# Mutating a nanobody against a flavin reductase family protein

The target is a flavin reductase family protein from *Komagataeibacter rhaeticus*.

Target sequence: MDKSFREAMSRLASGVCIVATDGVAGRAGATLTSVTSVTDSPGTVLLCLNRNSMSLPAILGNGVLSINILAQTHRPISDCFASPIRHEEKFRNGIWTFSTGRCPALEGSLATLQCSIASSVESGSHTVMFCTVNEIDLHDAPAQPLIYFSRGYVNNQPQT

Starting nanobody, numbered sequentially along its chain: QVQLVESGGGLVQAGGSLRLSCAASGYIDEDSYMGWFRQAPGKEREGVAAMFLRDGYPLYADSVKGRFTISRDKGKNTVYLQMDSLKPEDTATYYCAAIDAFPFGGTSEHWGQGTQVTVSS

The predicted pose of the binder on its target:
């Protein structure tokens, strides 16, 4: 059952994101693909994190997060944030902007969403967070997204 | 359930080498990171090296880059850490971990019991 479920979900092509937070509960971040739009009235997304994630206490404690939608060139940074290395070490990978009143933003992201956590629900092994989108930064230049599909990163695939 | 068993630790002189092994029993999804972490007494646990299993892409902590090499035996469900040019500050308990990054979002972590590495000067 678990193998079949994971296989099925891997066939749902997903944009790779990094969620990041900073504040009184500390700086943390994690790679994930479980980001989905909920509504645009007001702009709302949801995301899911394992309740044992090392990033979750800081995210919930700060009550704010950024969602950084990754470009193909961010693969090394995605790998870094998906591993359990220390959060300080994670943020030495990539070029991050740290501004007062905003969560860390990764340069070159297709978009960065600055969010407040409106509510959360426990579902099995995961916490589902509903987040109100307060600010949106869009990348002006064309870039290819970092995609996870069929058990791997889809990367360096030329359109010919 | 996944169980991780480390082996290959021991006592070695500075400048020497060791090779750690981490054997996984049970299913490890290829969409996982497997890696090595270490903790010296009185210090925080720190990442040493990790690998995304599907394509073998490695990550290293700055303190070990150029000295340690992570590798995998696809046929044996085993991940290795080759540790060369060992220093006394590499003395620690080394833990293997498997981190389930996809497709569900967030991390699900499995940890081994640890193996002691002691580097004498």
């Amino acid at each position: 059952m678990d193998k079949s479920f994971r296989e099925a979900m891997s066939r749902l092509a997903s944009g790779v994101c990094i969620v990041a937070t900073d504040g009184v509960a500390g700086r943390a971040g994690a790679t994930l693909t479980s980001v989905t739009s909920v509504t645009d009235s007001p702009g709302t997304v949801l995301l899911c994190l394992n309740r044992n994630s090392m990033s979750l206490p800081a995210i919930l404690g700060n009550g704010v997060l950024s969602i950084n939608i990754l470009a193909q060139t961010h693969r090394p940074i995605s790998d870094c944030f998906a591993s359990p290395i220390r959060h300080e070490e994670k943020f030495r990978n990539g070029i991050w902007t740290f501004s007062t009143g905003r969560c860390p933003a990764l340069e070159g992201s297709l978009a960065t969403l600055q969010c407040s956590i409106a509510s959360s629900v426990e579902s099995g092994s995961h916490t589902v967070m509903f987040c109100t989108v307060n600010e949106i930064d869009l990348h002006d230049a064309p870039a290819q997204p970092l995609i996870y599909f069929s058990r791997g990163y889809v990367n360096n695939q030329p359109q010919t | 359930q996944v169980q991780l068993v480390e082996s290959g630790g021991g006592l070695v002189q500075a400048g020497g080498s060791l090779r750690l092994s981490c054997a996984a029993s049970g299913y490890i999804d290829e969409d996982s990171y497997m890696g090595w972490f270490r903790q010296a007494p009185g210090k925080e646990r720190e990442g040493v090296a990790a690998m995304f299993l599907r394509d073998g892409y490695p990550l290293y902590a700055d303190s070990v880059k150029g000295r340690f090499t992570i590798s995998r035996d696809k046929g044996k469900n085993t991940v290795y850490l080759q540790m060369d040019s060992l220093k006394p500050e590499d003395t620690a308990t080394y833990y293997c971990a498997a981190i389930d990054a996809f497709p569900f979002g967030g991390t699900s972590e499995h940890w081994g019991q640890g193996t002691q590495v002691t580097v004498s000067s």

All structures and outcomes here are computed, so every effect on binding is a prediction.

## Step 1: Y27Q and Y33N

The CDR1 pair Y27Q and Y33N ranks worse than its parent, the starting design. In the parent, Y27 rests against target K3, while Y33 hydrogen-bonds to target D79 and Y153 and touches A82. The smaller amides may be unable to replace these rings, but the mutant cannot be placed reliably, so its contacts are unknown.

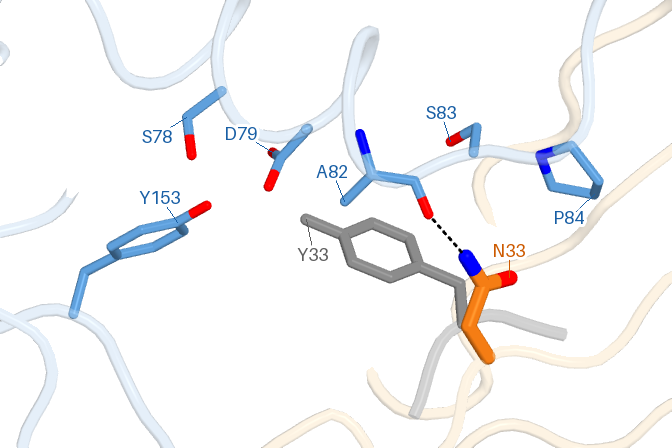
Y33N near target D79, A82 and Y153, with the old side chain gray, the new one orange and target residues blue. Only one of the repeated predictions is pictured each time, with dashes for its possible hydrogen bonds; the text goes by what most predictions agree on, which may be fewer bonds.

## Step 2: D55S and F104R

Combining D55S with F104R is computed to be unfavorable. The mutations remove a CDR2 salt bridge to target R75 and a CDR3 ring lying against target F5, R6, M9 and H126. The new binding geometry is uncertain, though either the lost charge pair or an arginine near target R6 could be costly.

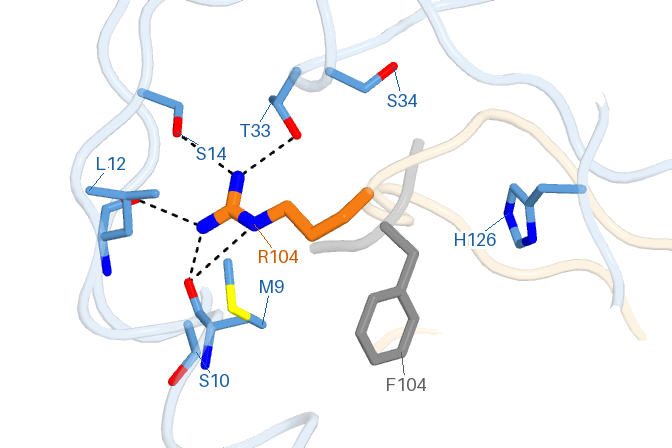
F104R with target M9, T33, S34 and H126.

## Step 3: F104Y and G106I

With F104Y and G106I, the design ranks worse. The first adds a hydroxyl to the ring beside target F5 and M9; the second enlarges a glycine that skims target L32, C48, L49 and N50. Crowding of CDR3 is plausible, but no dependable model of the complex confirms it.

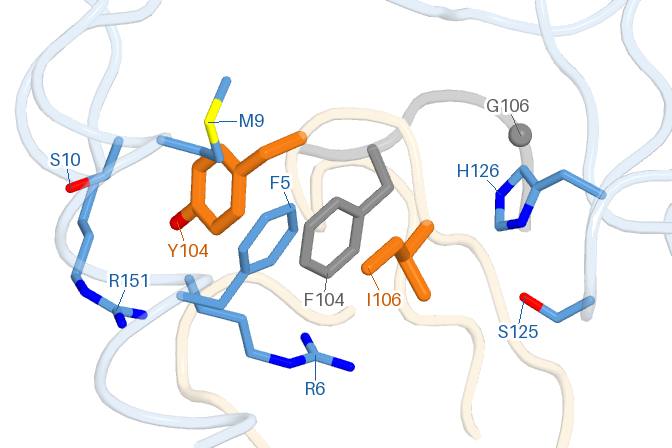
F104Y and G106I with target F5, R6, M9 and H126.

## Step 4: E30S and R54S

The double mutation E30S and R54S ranks far better and becomes the parent. In CDR2, R54 presses against target R151, pairing like charges, whereas S54 hydrogen-bonds to that arginine's backbone. In CDR1, E30 has no stable partner, and S30 only grazes target R151.

Binder D29 and D31 both gain salt bridges to target R151, although binder F52 loses contact with target Y148. Removing the repulsion probably frees the target arginine to engage the acidic CDR1, but neither mutation is tested alone.

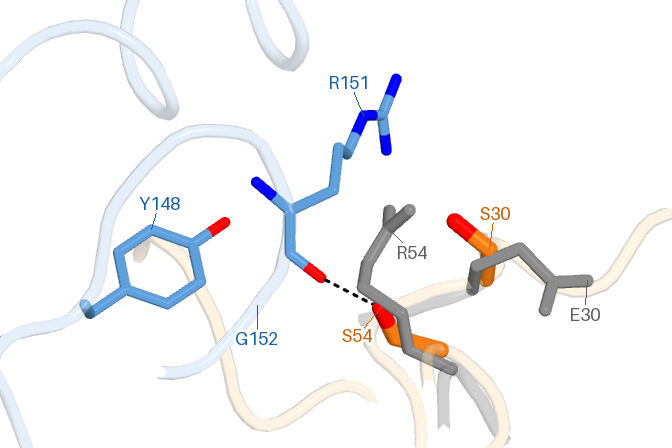
R54S and E30S with target Y148, R151 and G152.

## Step 5: F104R and G106D

Introducing F104R and G106D is computed to be strongly unfavorable. The F104 ring's contacts with target F5 and H126 give way to faint ones with target R6 and Y148. Binder D106 makes a backbone hydrogen bond to target R6, but the nanobody shifts and its D31 loses the salt bridge to target R151. Arginine seems a poor substitute on this partly nonpolar surface.

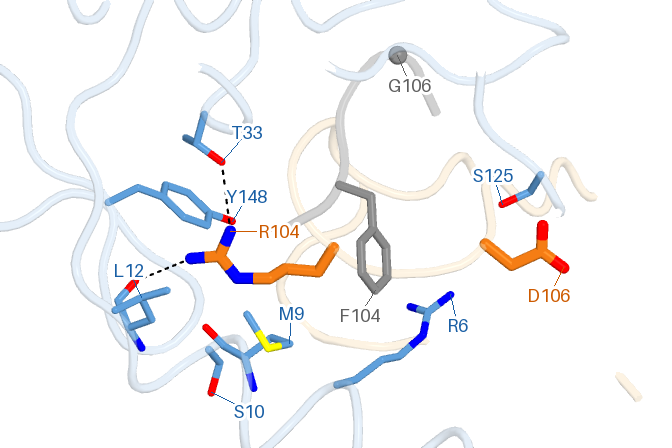
F104R and G106D near target R6, M9 and Y148.

## Step 6: D31Y and Y33K

D31Y together with Y33K ranks far worse. The parent's D31 hydrogen-bonds to target Y148 and pairs with target R151, a charge interaction tyrosine cannot supply. Lysine at binder position 33 could in principle pair with target D79, but it sacrifices the ring. No trustworthy placement emerges to separate these effects.

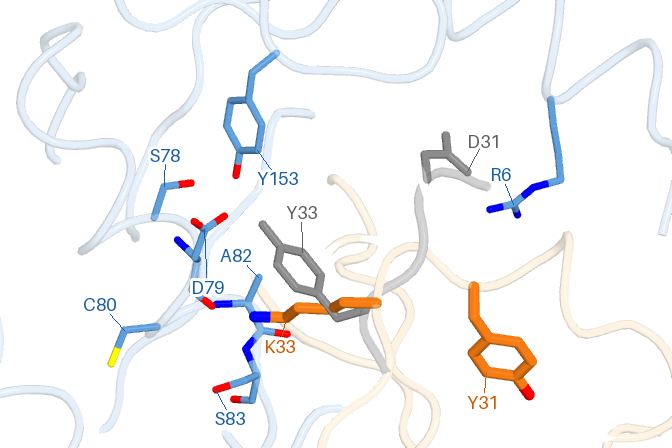
Y33K and D31Y laid onto the parent's pose, near target R6, D79, A82 and Y153.

## Step 7: Y57S and G105S

The variant carrying Y57S and G105S ranks worse. In CDR2, Y57 lies against target R75, which serine scarcely reaches. In CDR3, G105 shares a backbone-to-backbone hydrogen bond with target N50, whereas S105 makes only glancing contacts there. Glycine may permit a close approach or backbone shape that even a small side chain hinders.

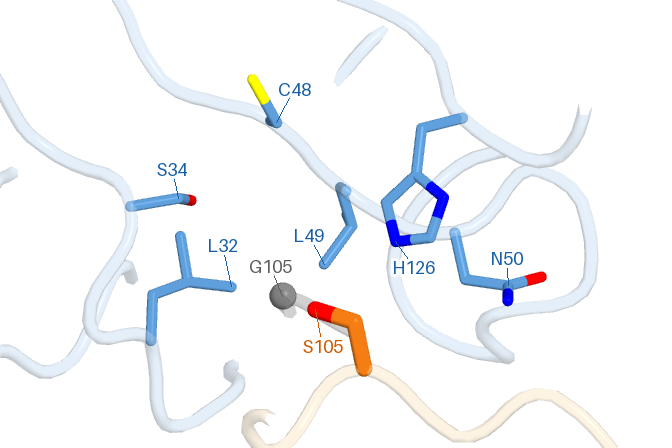
G105S among target L32, C48, N50 and H126.

## Step 8: Y33R and Y57N

Pairing Y33R with Y57N is computed to be highly unfavorable. Binder R33 bonds to the backbone of target A82 but lacks tyrosine's hydrogen bonds to target D79 and Y153. Binder N57 loses hold of target R75, and the nanobody moves. The new contacts apparently cannot compensate for those displaced.

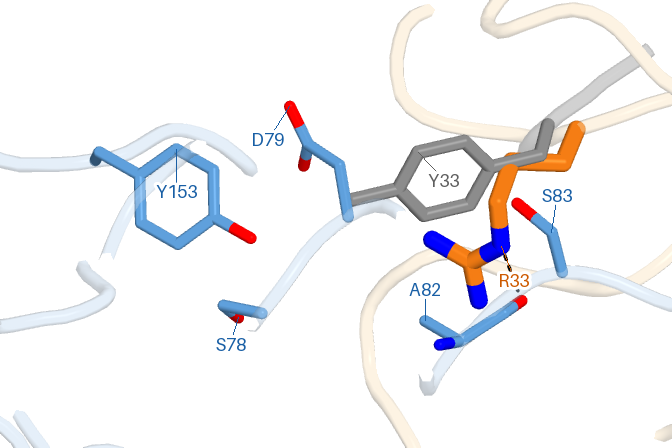
Y33R beside target D79, A82, S83 and Y153.

## Step 9: Y33V and S54T

With Y33V and S54T, the nanobody ranks far worse. Valine cannot reproduce Y33's hydrogen bonds to target D79 and Y153. Threonine keeps a hydroxyl where S54 meets the backbone of target R151, but adds a methyl group. Losing tyrosine is the larger chemical change, although the uncertain geometry leaves the cause open.

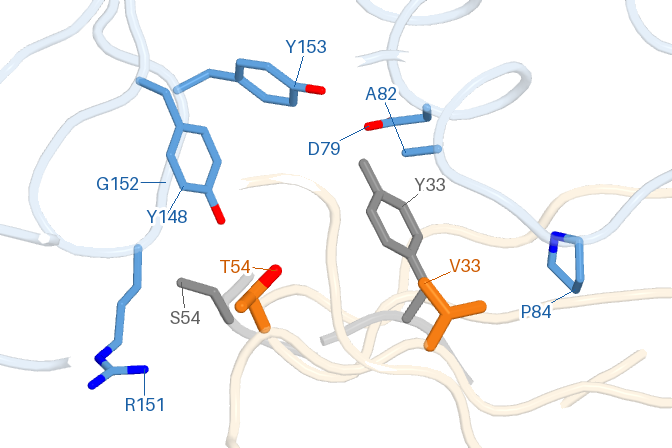
Y33V and S54T with target D79, A82, R151 and Y153.

## Step 10: Y27D and F104Y

The combination of Y27D and F104Y ranks about level with the parent and is not retained. Binder D27 keeps contact with target K3 and adds a salt bridge. Binder Y104 stays against target H126 but exchanges target F5 for S34 and C48. Both mutations may be tolerated, which would implicate G106I in step 3, or their effects may cancel.

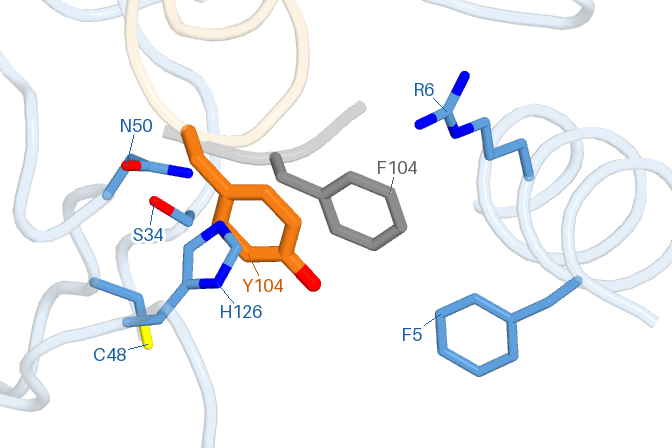
F104Y among target F5, S34, C48 and H126.

## Step 11: D100N and S108D

D100N plus S108D is computed to be favorable, and both CDR3 mutations are carried forward. Where D100 only brushes target R6, N100 hydrogen-bonds to it. Binder position 108, previously without a steady partner, now lightly touches target R6 and N50, and binder Y33 gains contact with target S83. Moving the negative charge along the loop may better suit the surroundings of the target arginine.

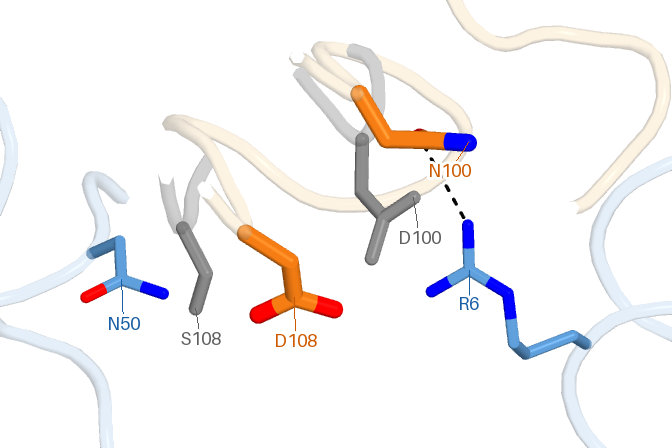
D100N and S108D with target R6 and N50.

## Step 12: P103G and G105S

The design with P103G and G105S ranks far worse. Binder P103 nestles against target M9 and Y148 and makes a backbone hydrogen bond to target T33; G103 instead bonds to target H126. Binder S105 loses glycine's bonds to target N50 and H126, and the nanobody is displaced. Loosening one position while restricting another probably reshapes CDR3.

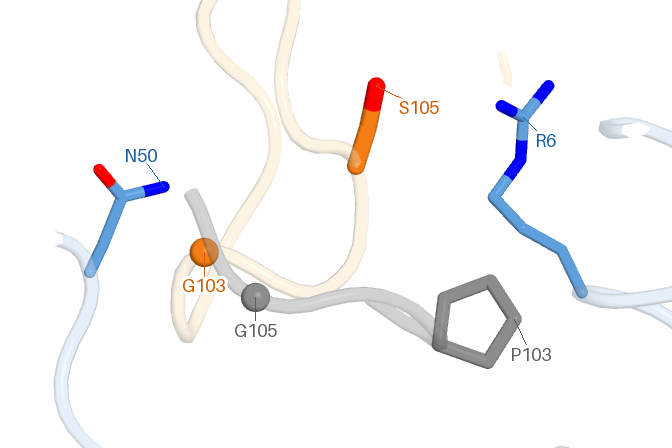
P103G and G105S near target R6 and N50, with the parent laid onto the new pose.

## Step 13: F52L and N100R

F52L combined with N100R is computed to be strongly unfavorable. In CDR2, leucine keeps phenylalanine's contact with target Y153 but loses target G152. Binder R100 replaces a hydrogen bond to target R6 with a close positive charge, and binder D29 and F102 also lose contacts with that arginine. Repulsion and reduced packing could both contribute.

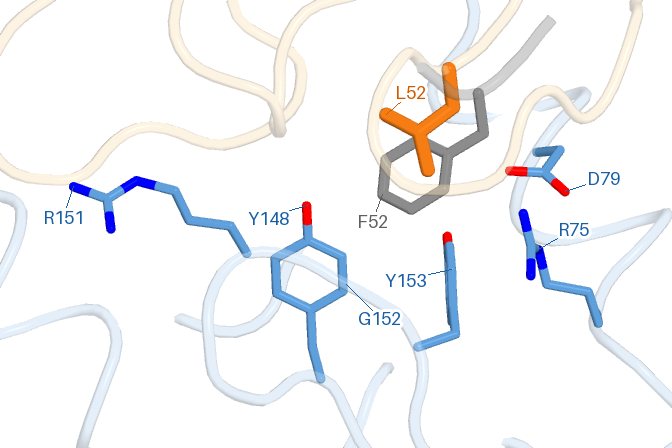
F52L near target Y148, G152 and Y153.

## Step 14: P103N and G106R

After P103N and G106R, the design ranks worse. Binder N103 gives up proline's contacts with target M9, T33 and Y148 for marginal ones with target L32 and H126. Despite its length, binder R106 merely grazes target N50. The nanobody shifts, again suggesting that this loop depends on proline and glycine for its shape.

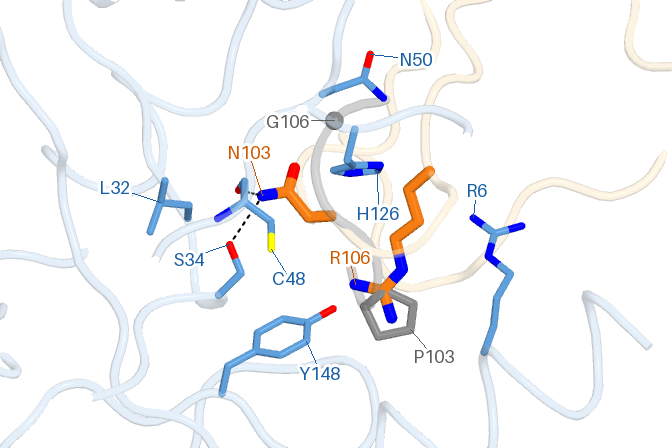
P103N and G106R near target L32, N50 and H126, with the parent laid onto the new pose.

## Step 15: D55S and G105S

The D55S and G105S mutant ranks far worse. Binder position 55 trades its salt bridge to target R75 for a hydrogen bond to target D79. Binder S105 keeps a backbone bond to target N50 but loses target H126. Binder Y33 also loses its hydrogen bonds to target D79 and Y153, so the cost may extend beyond the mutated sites.

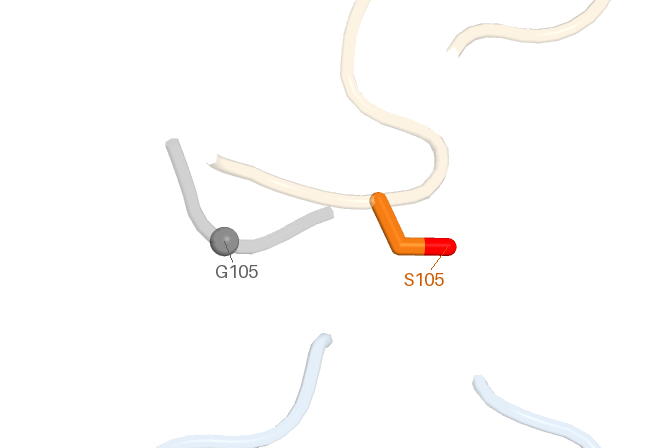
G105S, with the parent laid onto the new pose.

## Step 16: Y57T and T107D

Y57T with T107D ranks better and becomes the parent. Binder T57 loses tyrosine's contact with target P158 but stays against target R75 and adds a hydrogen bond to it. Its methyl group may supply packing that serine and asparagine lack.

Binder position 107 exchanges a backbone bond to target N50 for a salt bridge to target R6. Binder N100 releases that arginine, while binder D108 gains hydrogen bonds to target N50 and N52. Either mutation could account for the gain.

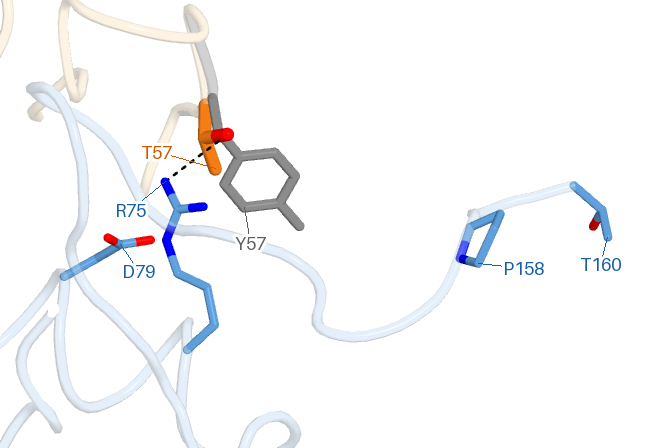
Y57T near target R75, D79 and P158.

## Step 17: D29Q and Y33N

Making D29Q and Y33N together is computed to be highly unfavorable. Binder Q29 hydrogen-bonds to target R6 but forfeits aspartate's salt bridges to target R6 and R151. Binder N33 reaches target A82 yet no longer bonds to target D79 or Y153. These amides appear to lack the charge and the reach, respectively, of the originals.

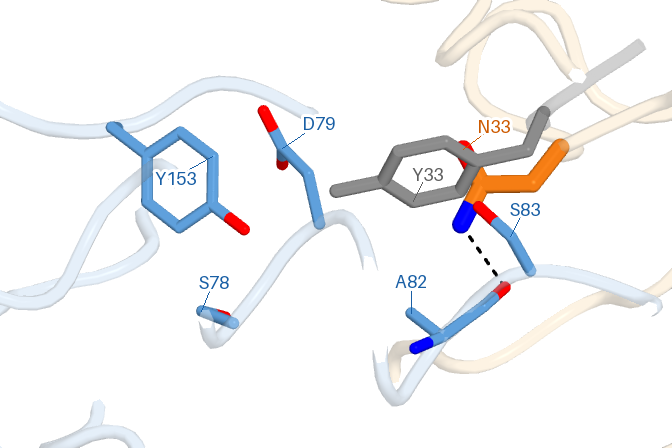
Y33N beside target D79, A82, S83 and Y153.

## Step 18: L59F and G105D

L59F alongside G105D ranks far worse. The larger CDR2 side chain extends its contacts from target D79 and C80 to S83 and I85. However, binder D105 loses glycine's backbone bonds to target S34 and N50, the nanobody shifts, and its Y33 disengages from target D79 and Y153. These losses seemingly outweigh any benefit of the added packing.

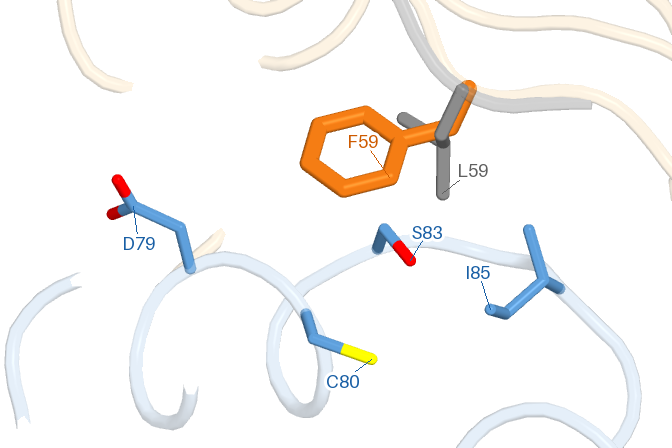
L59F near target D79, C80, S83 and I85, with the parent laid onto the new pose.

## The resulting design and what the predictions favor

The best design comes from step 16, carries E30S, R54S, Y57T, D100N, T107D and S108D, and ranks far better than the start, with a confidently predicted interface.

Final sequence: QVQLVESGGGLVQAGGSLRLSCAASGYIDSDSYMGWFRQAPGKEREGVAAMFLSDGTPLYADSVKGRFTISRDKGKNTVYLQMDSLKPEDTATYYCAAINAFPFGGDDEHWGQGTQVTVSS

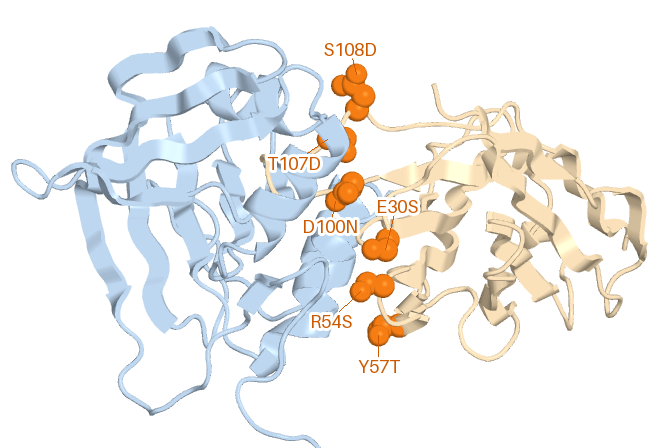
The final complex, with the target pale blue, the binder pale orange and side chains that differ from the start as orange spheres.

Because the mutations come in pairs, preferences at single positions are inferences. The predictions favor acidic and small polar partners for the target's arginines. Target R151 takes binder D29, D31 and S54; target R6 takes binder D29 and D107; and target R75 takes binder D55 and T57. Binder D108 adds hydrogen bonds to target N50 and N52.

They also favor preserving the binder's aromatic contacts and loop shape. Every variant lacking Y33, which links target D79 and Y153, ranks worse. In CDR3, the unmutated F102 lies against target T31, T33, Y148 and Y153. It is best followed by proline at 103, an aromatic ring at 104, and glycines at 105 and 106, whose backbones bond to target N50.

The predictions disfavor arginine at binder positions 54, 100 and 104, near the target's own positive charges, as well as removing the salt-bridging aspartates at 29, 31 and 55 or adding side chains at 105 and 106.